The surface this binder covers is a patch of β-strands and adjoining loops, mixing aromatic and charged side chains, on a lipocalin-like domain-containing protein from Hymenobacter. The binder is a helical miniprotein of 83 residues. All structures and binding effects described here are computed, not measured.

Target sequence: MNRFSFVVLGLLAVSGISSSCSKDDVKPAATTSVVTAQMAQKWRLDDVYLNNQPAGSGSAIKDRYTIQFKADGTYVQTLMADGTTFNGTWKLDESKMLLNLVDHKGTAQDYNVGKVSNQELRYAWVNKSGETEERRFTSVL

Starting binder: SDPKAGLSPKVRAAAEEFERLAREKFREKGKLTRSEAIHILDDVSDDLTDKEIYQLALAAQEIVKQISGENYDLAGAPLALMR

Predicted starting complex, target first:
């Protein structure tokens, strides 16, 4: 009996698989979308653009950082120079590709996500000087 | 020299509070790390513009040097990047 004899009933086949099909008609309210799962990685800042012109890359970026977005809606920003951390929260409106970050001081800022994949993240906003600022990140595995 | 010379009253007040907190940390621990200086800078800059924060960071560099002897680069601090 312990041999799965199973259940072989697998034949089972069977049945188990059927049950999963019945769930496909219901929008899974709790499942993470592909885009949200891609966001929920650790990212290294690699490039900054101002008004579509390069403004810094790699080690030339002062206080270059990583940012790790977590599935629970929190993030950790870590300065590469000394490991200083700042914590905040994030939400993504996938219908608009609008990223809302709330920093450790409670200040909220919206960004337009221009790209998100398993390897790259780009988001941009119009800064206080009226310039379009874009941050480009690479996934840190 | 006076690391607060030429600052507006608003930025000068922030630099004074930075110095008070930095001296307190140094008294408690016998040292002041760059990370601690960055957090104090962040704590005292709530109502400042990015330009004012840059001016404060330059003053804070000199204040930290006077308190602890450390020559940290604080003027490029990513406070603007954290907003």
């Amino acid at each position: 009996m312990n041999r799965f004899s199973f259940v072989v009933l697998g034949l089972l086949a069977v049945s188990g698989i059927s049950s999963s099909c019945s769930k496909d008609d219901v929008k899974p309210a709790a499942t993470t979308s592909v885009v949200t799962a891609q966001m929920a990685q650790k990212w290294r800042l690699d490039d900054v653009y101002l008004n579509n012109q390069p403004a810094g890359s790699g080690s030339a970026i002062k206080d270059r950082y990583t940012i790790q977005f977590k599935a629970d809606g929190t993030y950790v920003q870590t300065l590469m120079a000394d490991g200083t951390t700042f914590n905040g929260t994030w939400k993504l409106d996938e219908s608009k590709m609008l990223l809302n970050l709330v920093d450790h001081k409670g200040t909220a800022q919206d960004y337009n996500v221009g790209k998100v994949s398993n390897q790259e993240l780009r988001y941009a906003w119009v800064n206080k000087s009226g310039e379009t600022e874009e941050r480009r990140f690479t996934s840190v595995l | 020299s006076d690391p607060k010379a030429g600052l507006s009253p608003k930025v000068r007040a922030a630099a004074e509070e930075f110095e008070r907190l930095a001296r307190e940390k140094f008294r408690e621990k016998g040292k002041l790390t760059r990370s601690e200086a960055i957090h104090i800078l962040d704590d005292v800059s709530d109502d400042l513009t990015d330009k004012e924060i840059y001016q404060l960071a330059l003053a804070a560099q000199e204040i930290v040097k006077q308190i602890s002897g450390e020559n940290y680069d604080l003027a490029g601090a990513p406070l603007a990047l954290m907003r």

The first variant swaps binder Asp42 to Asn, Ala77 to Ser and Pro78 to His. Asp42, in helix 2, bonds to target His104 and Lys105; in helix 4, Ala77 grazes target Asp63 and Pro78 has no steady partner. Predicted binding improves, making this the current lead. Asn42 trades the salt bridge to Lys105 for a hydrogen bond and rests on target Phe86, while His78 stays free. Ser77 hydrogen-bonds to Asp63, which may help, though no swap is isolated.

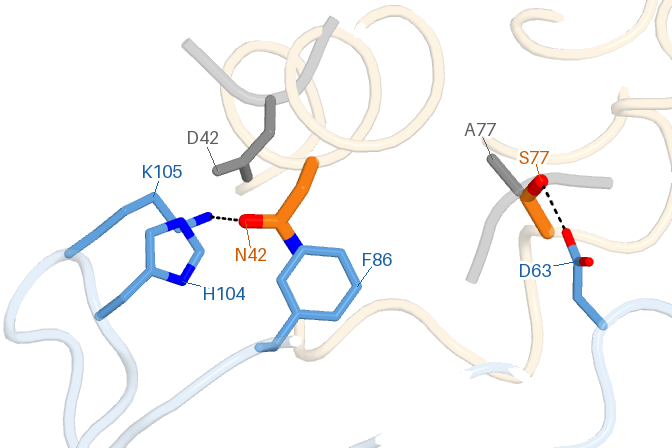
Asp42 to Asn and Ala77 to Ser near target Asp63, Phe86, His104 and Lys105, with old side chains gray, new ones orange and target residues blue. Each close-up shows one of several predicted models, with close polar atoms joined by dashes; the text goes by what most predictions agree on, which may be fewer bonds.

Next, binder Leu48 goes to Met and Ala80 to Phe. Leu48 is a loop residue without steady target contact, whereas Ala80 sits against target Tyr65 and bonds through its backbone to target Gln77. According to the structural model, binding drops sharply, and no reliable pose emerges. A phenyl ring may not fit where a methyl group sat, but Met48 could also be responsible.

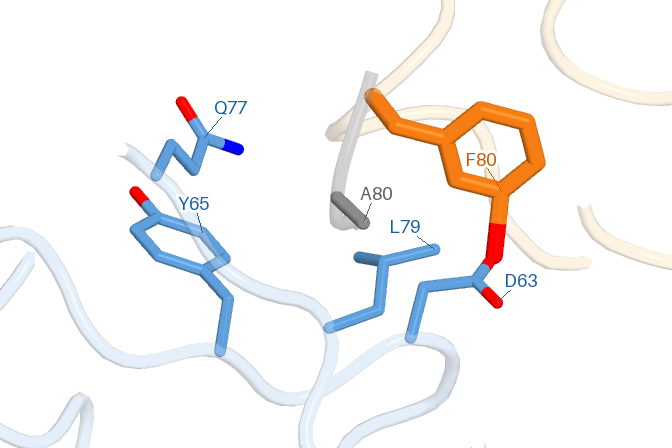
Ala80 to Phe near target Tyr65 and Gln77.

Binder Ala75 to Gly is paired with Met82 to Ala. Ala75 has no regular target contact, and Met82, in the tail, brushes target Lys105 and Tyr111. Predicted affinity improves, and this becomes the current lead. Neither new residue holds the target, but binder Asp47, Thr49 and Asp50 gain contacts with target Lys128, Asn127 and Glu133, respectively. Trimming the side chains may let the binder settle differently.

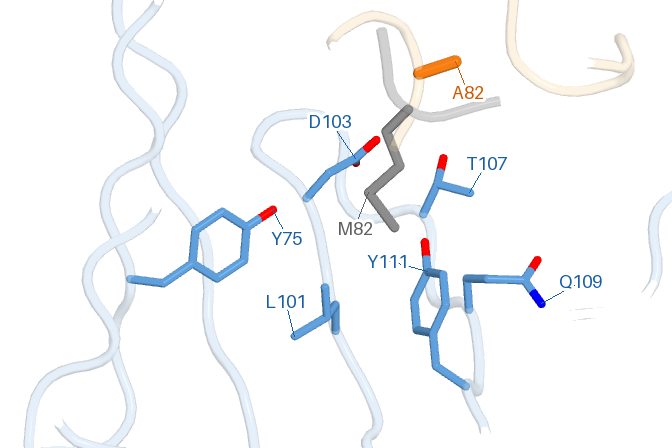
Met82 to Ala near target Asp103 and Tyr111.

Another variant swaps binder Ser35 to Ala, Gly76 to Thr and Leu79 to Ala. Ser35 hydrogen-bonds to target Thr84, and Gly76 pairs backbone to backbone with target Asp63. Leu79 lies against target Leu45, Val48, Ile61 and Arg135. Binding is expected to be far weaker than the current lead's, and the binder cannot be placed reliably. The lost hydroxyl, crowding at the glycine or reduced hydrophobic packing could each contribute.

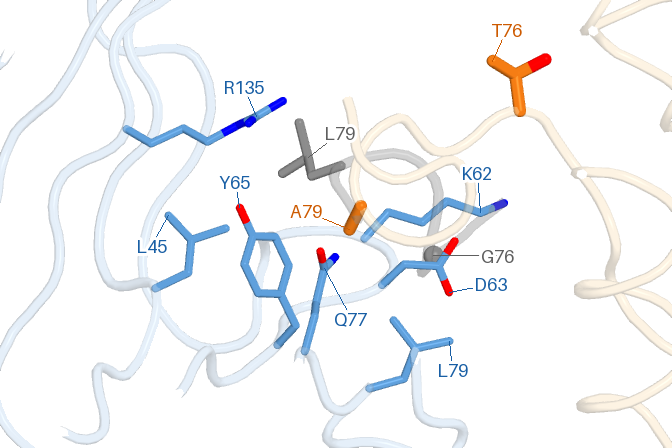
Leu79 to Ala and Gly76 to Thr near target Leu45, Asp63 and Arg135.

Binder Ser45 to Thr and Leu48 to Met alter loop residues that make no lasting target contact. According to the prediction, this variant binds much worse. Thr45 forms a backbone hydrogen bond with target Lys105 and Met48 grazes target Lys128, but Lys105 loses its hydrogen bond from binder Asn42 and its salt bridge with binder Asp46. Both Met48 variants fare poorly, suggesting that leucine supports the loop's shape.

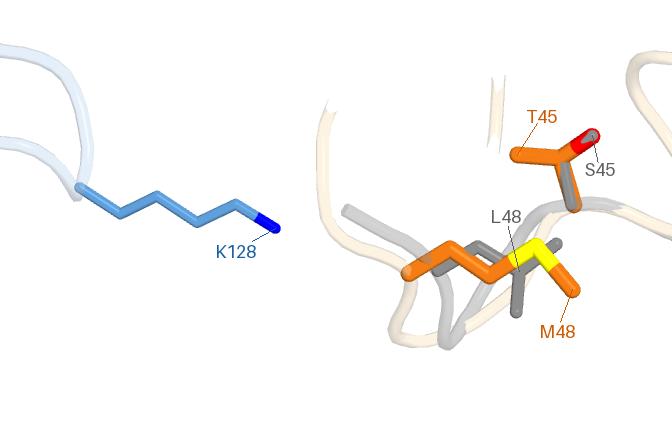
Ser45 to Thr and Leu48 to Met near target Lys128, with the old binder laid onto the new pose.

Ser45 to Thr is then combined with binder Asn42 to Asp and Asp50 to Asn. Ser45 is free, and Asn42 touches target Phe86, His104 and Lys105. Asp50, in helix 3, forms a salt bridge with target Arg135 but also lies beside negatively charged target Glu133. Here predicted binding improves, giving a new current lead. Asp42 regains the Lys105 salt bridge and His104 hydrogen bond, Asn50 hydrogen-bonds to Glu133, and Thr45 stays free. Better charge matching is a plausible cause, although the swaps are not separated.

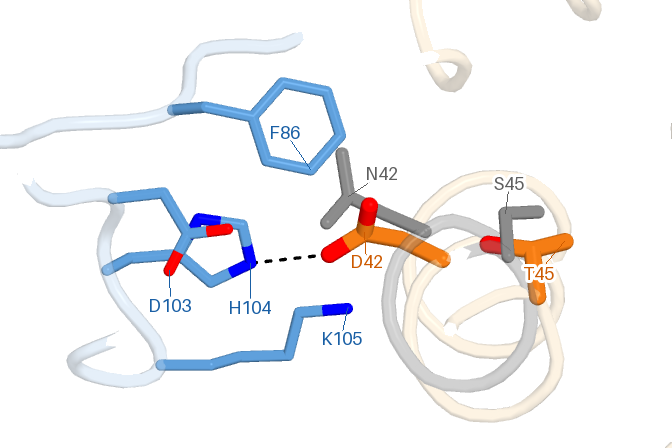
Asn42 to Asp and Ser45 to Thr near target Phe86, His104 and Lys105.

The next swaps are binder Arg34 to Ser, Ser77 to Leu and Ala82 to Ile. Arg34, in helix 2, forms salt bridges with target Asp63 and Asp82. Ser77 now only skims Asp63, and Ala82 bonds through its backbone to target Arg135. The model shows a large loss of binding and a shifted pose. Leu77 meets target Leu79 and Ile82 keeps the backbone bond. Ser34 hydrogen-bonds to Asp82 but cannot balance the acidic pair's charge, a likely cost.

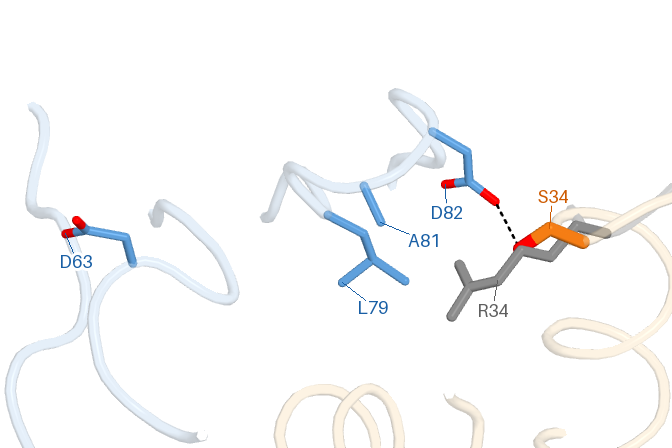
Arg34 to Ser near target Asp63 and Asp82.

Binder Arg34 to Pro comes with Leu79 to Lys and Ala82 to Arg. Arg34 holds the acidic pair, while the backbones of Leu79 and Ala82 bond to target Arg135. Computed affinity falls steeply, with no dependable pose. Proline forfeits the salt bridges, and the new positive charges may be repelled by Arg135.

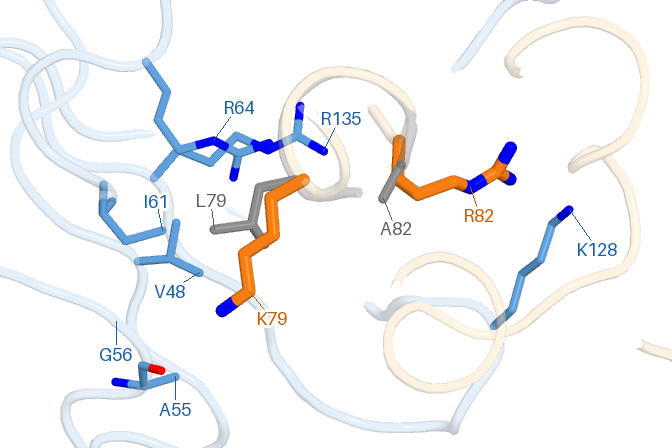
Leu79 to Lys and Ala82 to Arg near target Val48, Ile61 and Arg135.

Binder Asp42 to Gln and Leu79 to Phe replace the residues bonded to target His104 and Lys105, and to target Arg135, respectively. The variant is expected to bind far more weakly. Gln42 keeps its packing and backbone bond but loses the salt bridge and the His104 hydrogen bond. Phe79 reaches target Val48 and Ile61 yet gives up the Arg135 bond. The added packing apparently does not repay these losses.

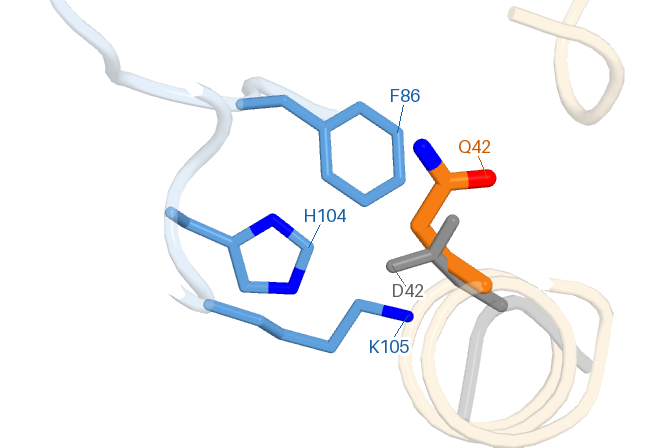
Asp42 to Gln near target Phe86, His104 and Lys105.

A further variant swaps binder Arg34 to His, Asp46 to Trp and Asp73 to Gln. The old residues form salt bridges with the target's acidic pair, Lys105 and Lys62, respectively. The prediction is much worse binding. His34 merely rests on target Asp82, and Trp46 and Gln73 find no steady partner. The combined loss of charge pairing probably explains the decline.

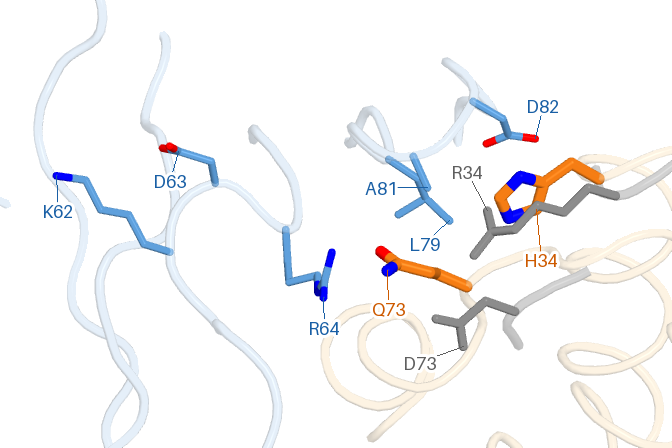
Arg34 to His and Asp73 to Gln near target Lys62, Asp63 and Asp82.

Binder Asp47 to Gly and Ala82 to Lys change a loop residue that grazes target Lys128 and the tail residue bonded to target Arg135. Predicted binding deteriorates greatly, and the pose moves. Gly47 is free, and Lys82 makes only glancing contacts, including with Arg135. A long, positive side chain may unsettle the tail, though glycine could also loosen the loop.

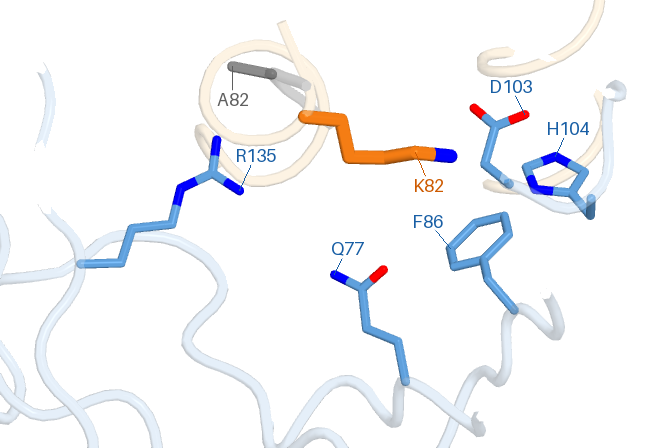
Ala82 to Lys near target Gln77, Phe86, Asp103, His104 and Arg135.

Binder Arg34 to Lys and Asp42 to Tyr alter the helix 2 links to the target's acidic pair and to its His104 and Lys105. In the model, binding decreases sharply and no credible pose remains. Lysine keeps the charge but lacks arginine's broad hydrogen-bonding head, and tyrosine is bulky and neutral. Either could be the cause.

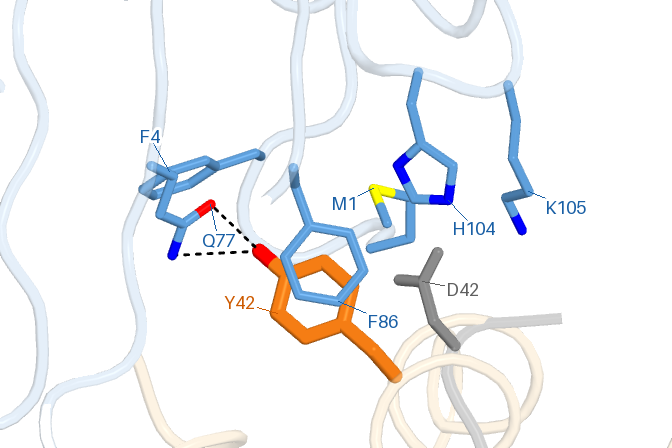
Asp42 to Tyr near target Phe86, His104 and Lys105.

Next come binder Ile38 to Trp, Asp42 to Asn and Asp46 to Glu. Ile38 lies on target Thr84 and Phe86, and both aspartates pair with target Lys105. Predicted affinity is far lower, and the placement is uncertain. Since earlier leads tolerate Asn42, crowding by tryptophan or the longer reach of glutamate seems the likelier cause.

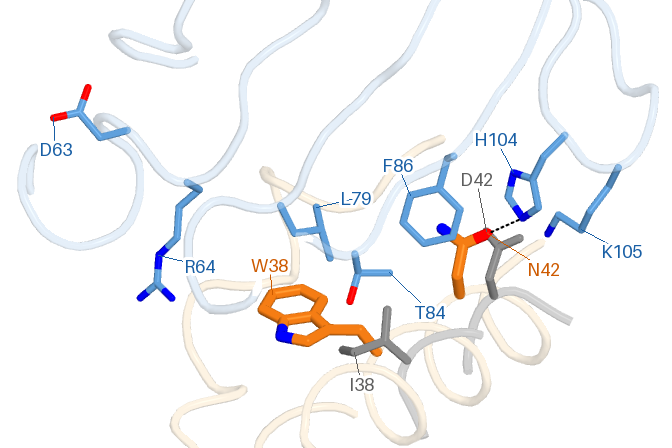
Asp42 to Asn and Ile38 to Trp near target Thr84, Phe86 and Lys105.

Another variant swaps binder Asp73 to Ser, Ala80 to Gly and Ala82 to Ser. These residues touch target Lys62, target Tyr65 and Gln77, and target Arg135, respectively. Binding is expected to be on par with the current lead, which stays in place. Ser73 loses the salt bridge, Gly80 keeps only the Gln77 backbone bond, and Ser82 hydrogen-bonds to Arg135. Binder Leu79 regains hydrophobic packing, which may offset the losses.

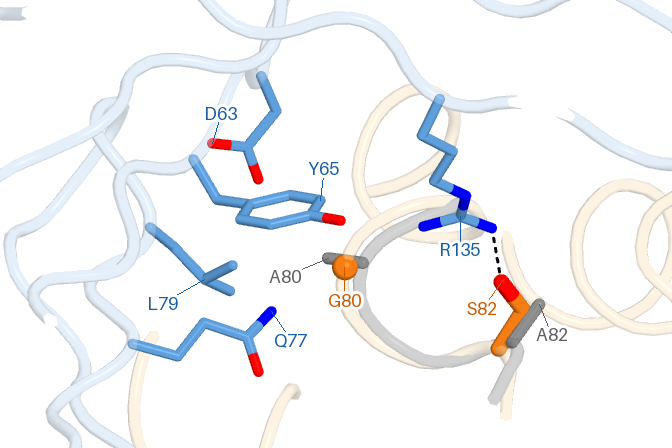
Ala80 to Gly and Ala82 to Ser near target Tyr65, Gln77 and Arg135.

Binder Asp73 to Glu joins Ser77 to Asp and Arg83 to Tyr. Asp73 pairs with target Lys62, and Ser77 skims target Asp63. The terminal Arg83 bonds to target Gln77 and Tyr111 and rests on target Asp103, close to Lys105. According to the prediction, binding is much worse. Glu73 switches to target Arg64, Asp77 meets target Leu79, and Tyr83 bonds to target Tyr75 and Gln77. Binder Arg34 loses its bridge to Asp63, perhaps because Asp77 adds negative charge nearby.

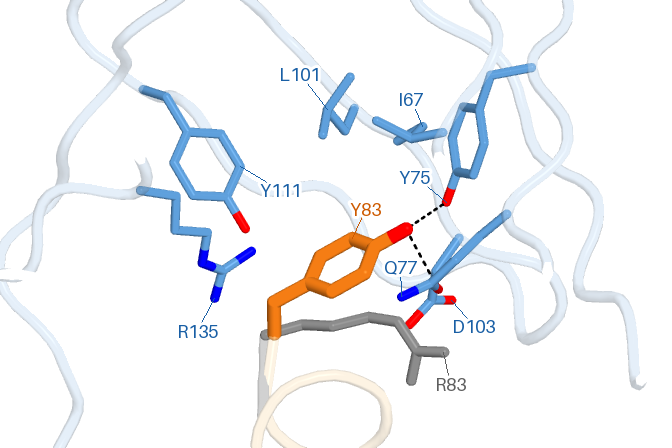
Arg83 to Tyr near target Tyr75, Gln77, Asp103 and Tyr111.

Binder Asp42 to Thr and Leu81 to Glu replace residues that both touch target Phe86, with Asp42 also holding target His104 and Lys105. Predicted binding deteriorates severely, leaving no trustworthy pose. Threonine cannot form the salt bridge, and a carboxylate is probably a poor substitute for leucine against an aromatic ring.

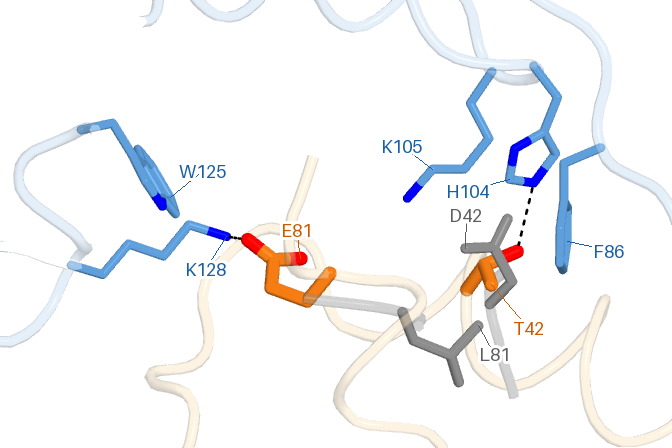
Asp42 to Thr and Leu81 to Glu near target Phe86, His104 and Lys105.

Binder Arg34 to Gln is combined with Ile38 to Met and Asp47 to Leu. Arg34 holds the acidic pair, Ile38 covers target Thr84 and Phe86, and Asp47 brushes target Lys128. The model gives far weaker binding and no settled pose. Losing the arginine fits the other results at position 34, though the accompanying swaps may contribute.

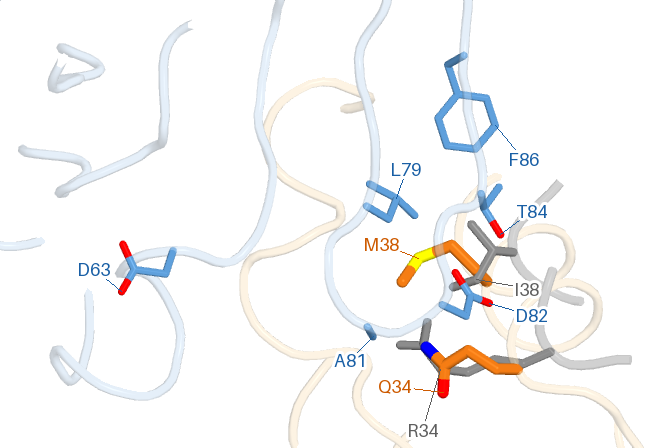
Arg34 to Gln and Ile38 to Met near target Asp63, Asp82, Thr84 and Phe86.

The best design overall is the lead that emerges from Asn42 to Asp, Ser45 to Thr and Asp50 to Asn. It differs from the start by Thr45, Asn50, Gly75, Ser77, His78 and Ala82. It is predicted to bind far better than the start, with a confidently modelled interface.

Final binder: SDPKAGLSPKVRAAAEEFERLAREKFREKGKLTRSEAIHILDDVTDDLTNKEIYQLALAAQEIVKQISGENYDLGGSHLALAR

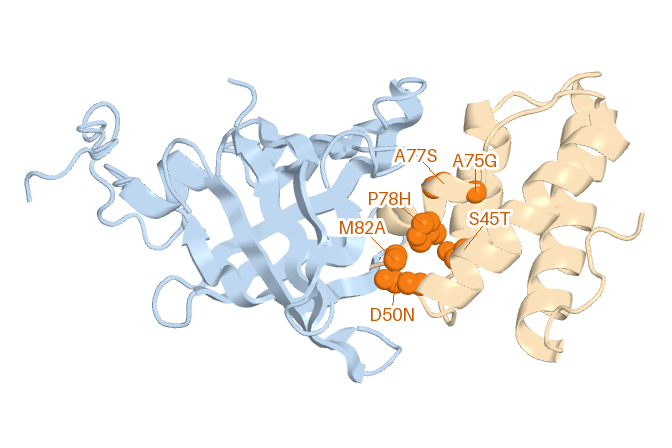
The final complex, with the target pale blue, the binder pale orange and side chains that differ from the start as orange spheres.

Because every variant combines swaps, the preferences at single positions remain inferences. On binder helix 2, the predictions favor arginine at 34 against target Asp63 and Asp82, serine at 35 beside target Thr84, and Ile38 and His39 over target Thr84 and Phe86. Target Lys105 is best met by a short aspartate or asparagine at 42 together with aspartate at 46. Further along, they favor keeping binder Leu48 and placing a neutral hydrogen-bonding residue at 50, next to target Glu133.

At the binder's C-terminal end, the predictions favor glycine at 76, leucines at 79 and 81, small residues at 80 and 82, and arginine at 83, with backbone bonds reaching target Gln77, Tyr111 and Arg135. The salt bridge from binder Asp73 appears dispensable. They disfavor bulky aromatics at 38, 42 and 80, added positive charge near target Arg135, and acidic side chains at 77 and 81.